Biochemist: The target is a DUF3081 domain-containing protein from Thalassotalea, possibly just one domain of it: MQEAIDVKQALRVCNKIMSHGQRLDGAYKLGDLTAQSDYDGYTLTLADHAVTLSIFFHNKHQLDCKRAIELDAFLQKVEKLDKKNFS

The starting design is a 92-residue minibinder: SKLAERAAKILEEKEKEFKKLVKLIKEKAKSLENYPELKKKLDKFSDESLKKLREFAKKMDDPEEIQELNIRFLIYMNMLYVLLDELEEKNN

Predicted structure:
Amino acid sequence: MQEAIDVKQALRVCNKIMSHGQRLDGAYKLGDLTAQSDYDGYTLTLADHAVTLSIFFHNKHQLDCKRAIELDAFLQKVEKLDKKNFS
Amino acid sequence: SKLAERAAKILEEKEKEFKKLVKLIKEKAKSLENYPELKKKLDKFSDESLKKLREFAKKMDDPEEIQELNIRFLIYMNMLYVLLDELEEKNN
Repeated sequence: MQEAIDVKQALRVCNKIMSHGQRLDGAYKLGDLTAQSDYDGYTLTLADHAVTLSIFFHNKHQLDCKRAIELDAFLQKVEKLDKKNFS
Repeated sequence: SKLAERAAKILEEKEKEFKKLVKLIKEKAKSLENYPELKKKLDKFSDESLKKLREFAKKMDDPEEIQELNIRFLIYMNMLYVLLDELEEKNN
């Protein structure tokens, strides 16, 4: 699956989830989105119930998703949270 | 406290990685006409990021907050990698 992911947007959203979300089981959750790291602190994960976006060093990423409609819904949630003001 | 000492040790290693990447970005950016402005912004980002990580590590009172330290570190590191990729695109 070829993905055009806005990594800067994803990082901004992870930062918002960590800053304004609820800490739960070693992760942070805000709305339907979860941000977490692996145990060694080298992989950042942004996910909902159906889609997982893993971000590695050097602007590398991997997207795990079974269906395109679920990917679209995930990307809309990310964009919506990126545009939301927390002030 | 013992938790703060463990967090400081983890942070020491991660700060080395962070600073190494900042140095690499500076080495690749030195030839740019806008390098003085870039260096100023990069040094500010570096100083603020490391300060925030150190302050968080000192305030920790829950072992699960080690994961928050990792998440913060990963966010800052990946922001540097995005900048590095943008610099390599401009040099082409």

Where do they meet?

Structural biologist: Mainly along the binder's third helix, which crosses target helix residues K8, L11 and M18, strand residues R23, Y28 and L44, and loops carrying G41 and F57. Every structure and effect here is predicted by a model, with no binding measured.

Biochemist: The first candidate changes the binder with M79Y and V82F. What do those residues touch?

Structural biologist: M79 grazes target L11, and V82 rests against target K8. Predicted binding is weaker, with no reliable placement of the binder. Two aromatic rings may crowd the target helix.

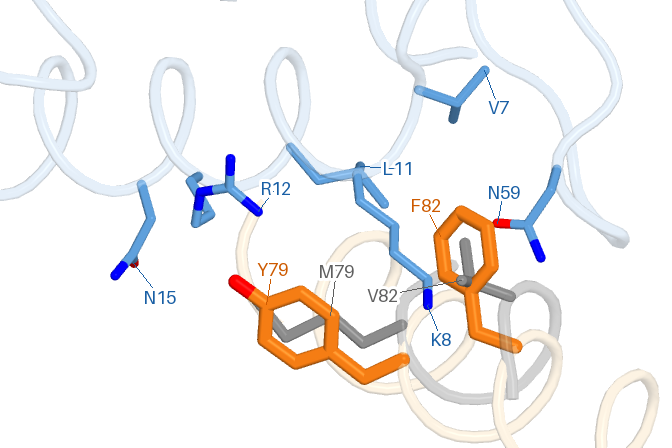
V82F and M79Y near target K8 and L11, with old side chains gray, new ones orange and target residues blue. Dashes in these pictures mark polar contacts in a single prediction; a bond that most other predictions lack is treated as absent in the text.

Biochemist: What about D62N, F73T and M79A?

Structural biologist: D62 forms a salt bridge with target R23, F73 brushes target G41 and F57, and M79 skims target L11. The set is predicted to impair binding and leaves the pose uncertain. Losing either the charge or the hydrophobic bulk could be responsible.

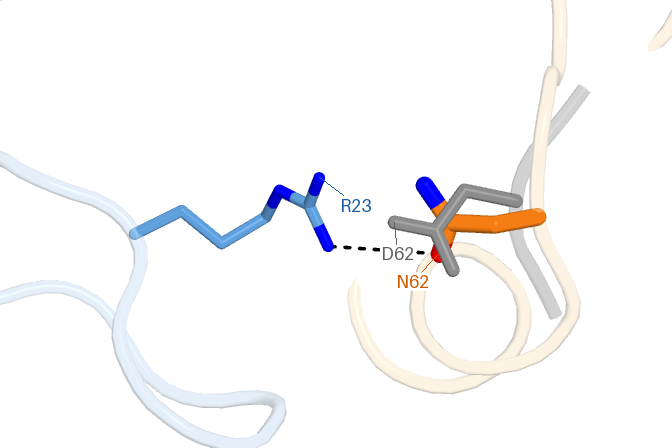
D62N beside target R23.

Biochemist: And Y81V alone?

Structural biologist: Y81 lies against target F57 and H58. The modelled interaction gets weaker, and no dependable pose emerges. Valine probably cannot cover those rings as tyrosine does.

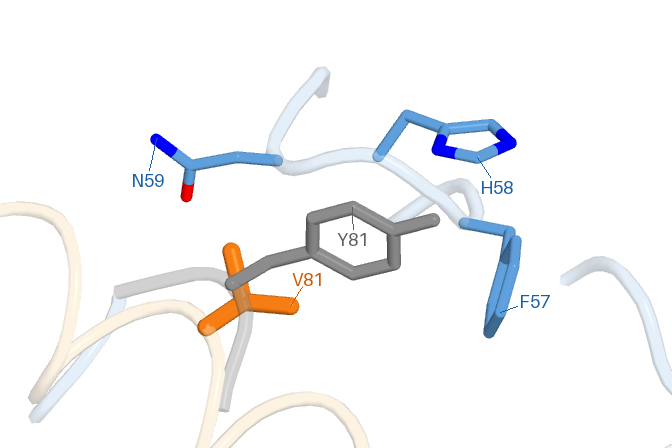
Y81V with target F57, H58 and N59.

Biochemist: How do E68R and I71L fare?

Structural biologist: E68 touches target M18 and hydrogen-bonds to target Y28, while I71 sits among target M18, Y28, Q36, S37 and L44. Predicted binding is stronger, so this becomes the parent. R68 hydrogen-bonds to the target's A27 backbone, despite the like charge of target R23 nearby, and L71 meets target Y28, A35 and Q36. Binder D61 also pairs with that R23. Either change could be helping.

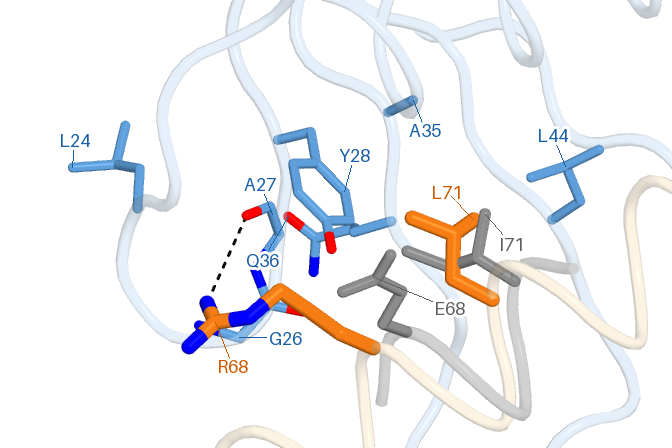
I71L and E68R near target A27, Y28, A35 and Q36.

Biochemist: What happens with R6E, E65G and Y76L?

Structural biologist: R6 grazes target Y39, E65 pairs with target R23, and Y76 touches target M18. Predicted binding is about the same, and the parent stays. None of the new residues holds a contact, so the old ones look dispensable, though binder L71 may compensate by reaching target M18 and L44.

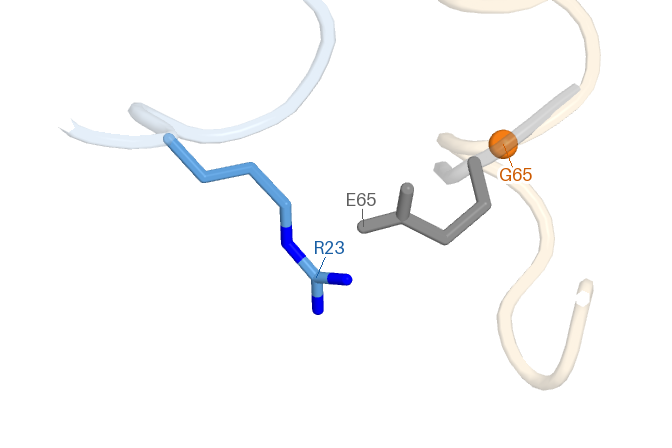
E65G beside target R23.

Biochemist: Suppose we take R68H with V82L?

Structural biologist: R68 lies along target R23, G26 and Y28 and bonds to the A27 backbone; V82 meets target K8. The pair is expected to reduce affinity. H68 hydrogen-bonds to target R23 and G26, and L82 touches target K8, L11 and N59, but binder D61 loses its salt bridge. The contacts give no clear explanation.

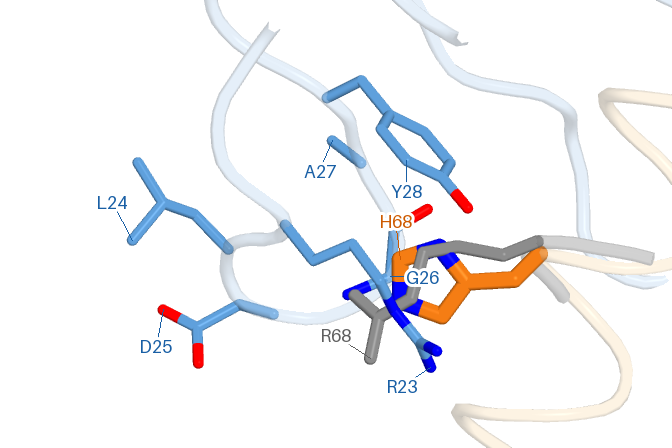
R68H near target R23, G26 and Y28.

Biochemist: And R68L, M77E and E86D?

Structural biologist: Besides R68's contacts, these involve M77 against target F57 and E86's salt bridge to target K8. The modelled interaction is essentially unchanged, so the parent stays. L68 covers the same patch, D86 keeps the bridge, and E77 lets go of the target. D61's bridge goes here too, so it seems inessential.

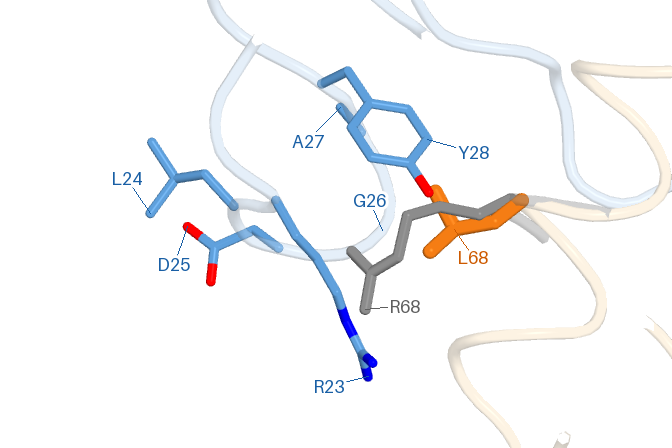
R68L near target R23, A27 and Y28.

Biochemist: What of R68S, N70T and N78Y?

Structural biologist: R68 covers the target's Y28 patch, N70 touches target G41, and N78 nestles against target L11 and I55. Predicted binding is much weaker, without a trustworthy pose. Tyrosine may overfill the space at 78, though the other changes could contribute.

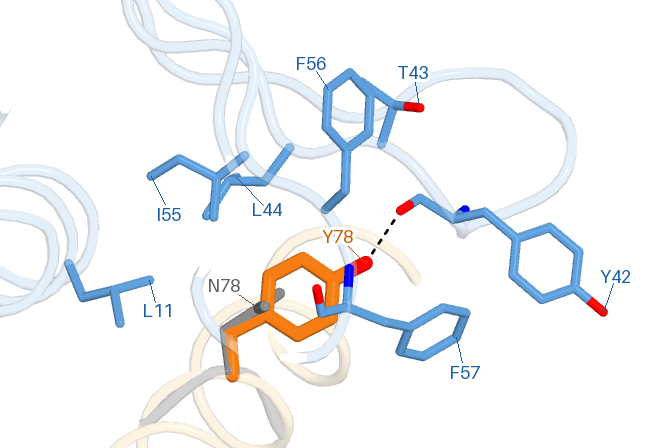
N78Y among target L11, L44, I55 and F57.

Biochemist: What if R68E alone restores the glutamate?

Structural biologist: That gives up the arginine's bond to the target's A27 backbone. Predicted binding hardly moves, and the parent keeps R68. E68 forms a salt bridge with target R23 and a hydrogen bond to target Y28. Since either charge serves, the earlier gain probably comes from I71L, whose different branching may fit the target's strands better.

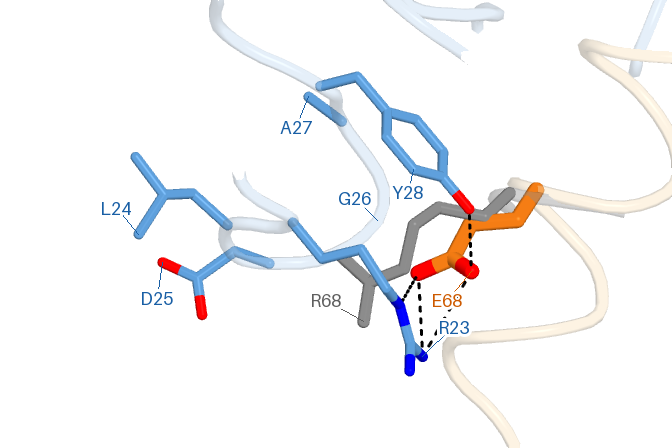
R68E near target R23 and Y28.

Biochemist: How about N70R?

Structural biologist: N70 sits against target G41. The change is predicted to strengthen binding greatly and gives the new parent. R70 still touches only that glycine, but binder Q67 shifts from target G26 and S37 to hydrogen-bond with the backbone of target D38 and Y39. A positive charge may suit this acidic loop, although no salt bridge appears.

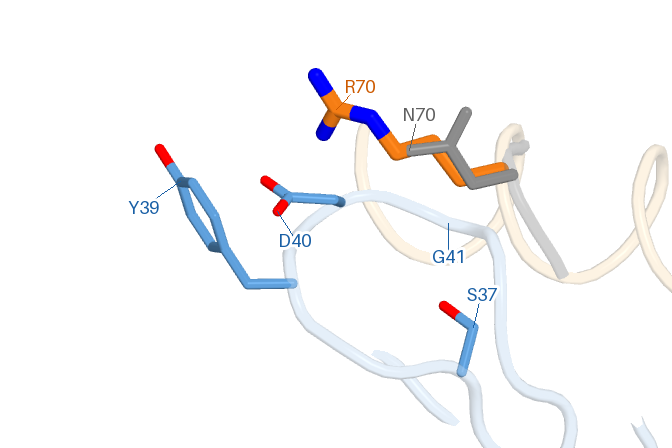
N70R beside target Y39, D40 and G41.

Biochemist: And L24E with M77V?

Structural biologist: Binder L24, in the first helix, makes no lasting target contact, and M77 leans on target F57. The modelled interaction gets far weaker, and the placement is unreliable. An earlier candidate tolerated glutamate at 77, so I suspect the charge at 24 disturbs the binder's fold, but valine's poor fit in helices could also matter.

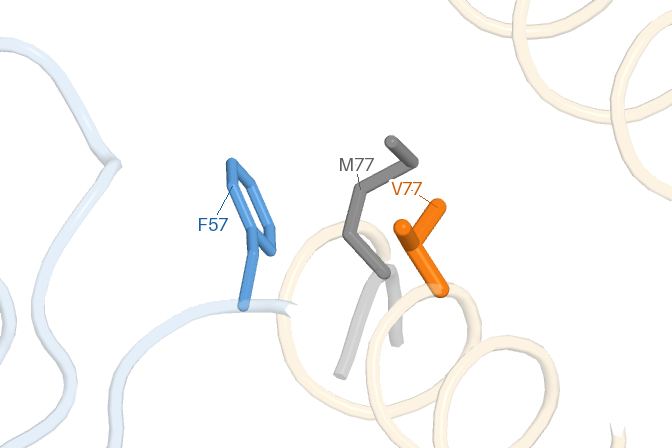
M77V beside target F57.

Biochemist: What do I25N, D47N and L53I do?

Structural biologist: These residues lie in the binder's first two helices, and none engages the target. The trio is expected to enhance affinity and is carried forward. The new residues also stay clear, while binder Q67 regains target G26 but loses its bond to Y39, and binder N78 touches target I55. The effect is presumably indirect, and no single change can be credited.

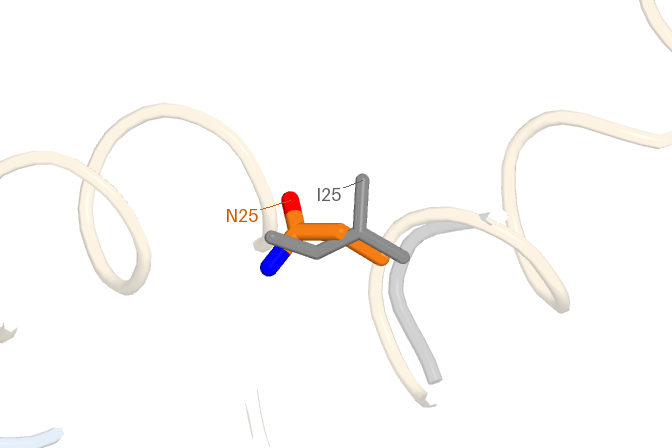
I25N, with no target residue close enough to draw.

Biochemist: What about R70K, L74K and V82Y?

Structural biologist: R70 touches target G41, V82 meets target K8, and L74 is enclosed by target S37, G41 through L44, and F57. Predicted binding is far weaker, with no credible pose. Burying lysine's charge at 74 is the likeliest cause, though it isn't isolated.

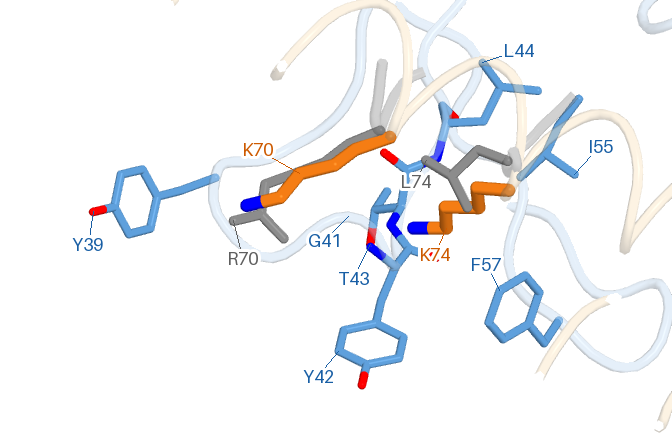
L74K and R70K, overlaid on the parent's pose, near target G41, L44 and F57.

Biochemist: And L3A by itself?

Structural biologist: L3, near the binder's N terminus, has no regular target partner. The change is predicted to weaken binding. A3 makes no contact either, yet binder D61 and D62 both lose their salt bridges to target R23. The leucine may help hold their loop in position.

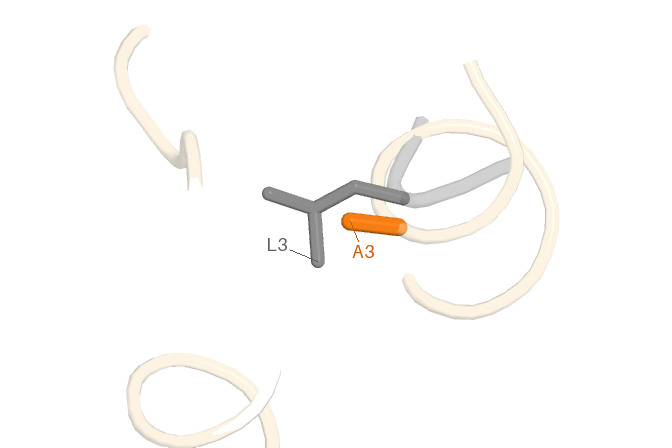
L3A, with no target residue within drawing range.

Biochemist: How do L38Q, R72L and K90A turn out?

Structural biologist: L38 and K90 stay off the target, while R72 touches target M18 and hydrogen-bonds to target Y28. Predicted binding is weaker. L72 keeps M18 but cannot make that bond, and binder Y76 and M79 slip off the target helix. Those losses may explain it, or L38Q may loosen the fold.

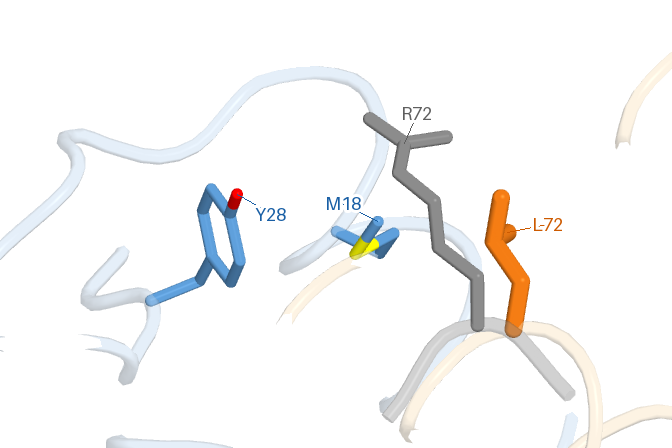
R72L beside target M18 and Y28.

Biochemist: And L11I, K19R and A29I?

Structural biologist: All belong to the binder's first helix and lack persistent target contacts. They are predicted to impair binding severely. The replacements remain off the target, but their helix gains contacts with target D40 and Y42, while binder D61 and D62 release target R23. Altered internal packing may shift the binder.

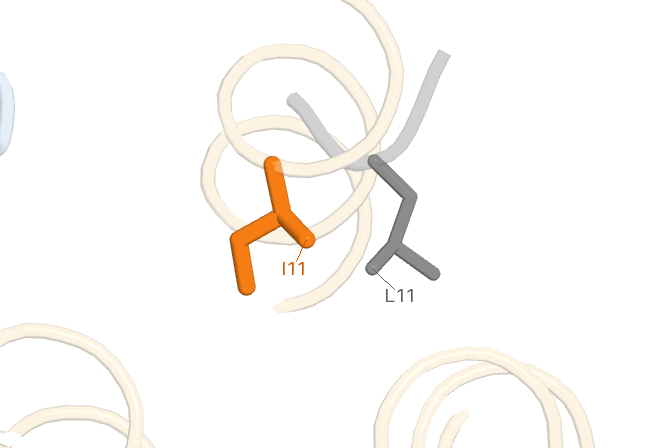
L11I, with the old binder overlaid on the new pose and no target residue near enough to draw.

Biochemist: What happens with E17K and I75M?

Structural biologist: E17 just reaches target Y42, and I75 fits among target C14, N15, M18 and L44. The modelled interaction gets much weaker. K17 hydrogen-bonds to Y42, but M75 no longer touches C14 or L44, and binder D62 loses its salt bridge. Flexible methionine may fill this hollow less well, though the charge reversal could share the blame.

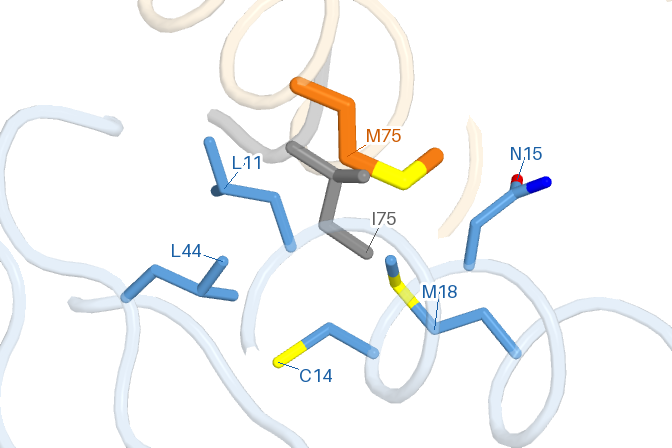
I75M among target C14, N15, M18 and L44.

Biochemist: And Q67N, R68V and L71V?

Structural biologist: Q67 touches target G26 and Y39 and bonds to the D38 backbone, R68 spans target R23 and Y28, and L71 meets target Y28 and A35 through S37. These changes are expected to reduce affinity sharply, and the pose is doubtful. Every side chain gets shorter, probably leaving gaps against the target.

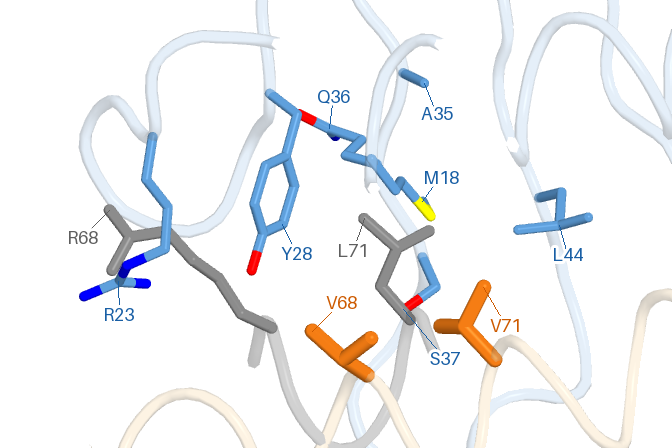
L71V and R68V near target R23, Y28, A35 and Q36.

Biochemist: Which design comes out best overall?

Structural biologist: The one carrying I25N, D47N, L53I, E68R, N70R and I71L. Its predicted binding is much stronger than the starting design's, and its modelled interface is confident.

Its sequence is: SKLAERAAKILEEKEKEFKKLVKLNKEKAKSLENYPELKKKLDKFSNESLKKIREFAKKMDDPEEIQRLRLRFLIYMNMLYVLLDELEEKNN

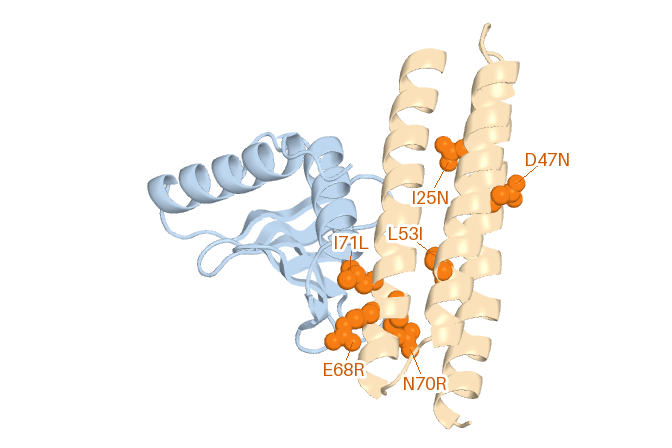
The final complex, with the target pale blue, the binder pale orange and side chains that differ from the start as orange spheres.

Biochemist: So what does this target want from a binder?

Structural biologist: The predictions favor a helix with aliphatic L71, L74 and I75 against the target's strands and helix, an aromatic Y81 on target F57 and H58, and arginine at 70 beside the acidic loop. Support is most direct at binder positions 70, 71 and 81. The best design also keeps compact residues at 78 and 82, Q67 and R72 for hydrogen bonds, and acids at 61, 62 and 86 facing target R23 and K8. Position 68 accepts arginine, glutamate or, in one combination, leucine.

The predictions argue against shrinking Y81 or L3. More tentatively, because these changes come in groups, they disfavor charge at 74, methionine at 75, added bulk at 78, 79 or 82, shorter side chains at 67, 68 and 71, and disturbing the first helix's hydrophobic residues at 11 or 24, even though those lie off the interface.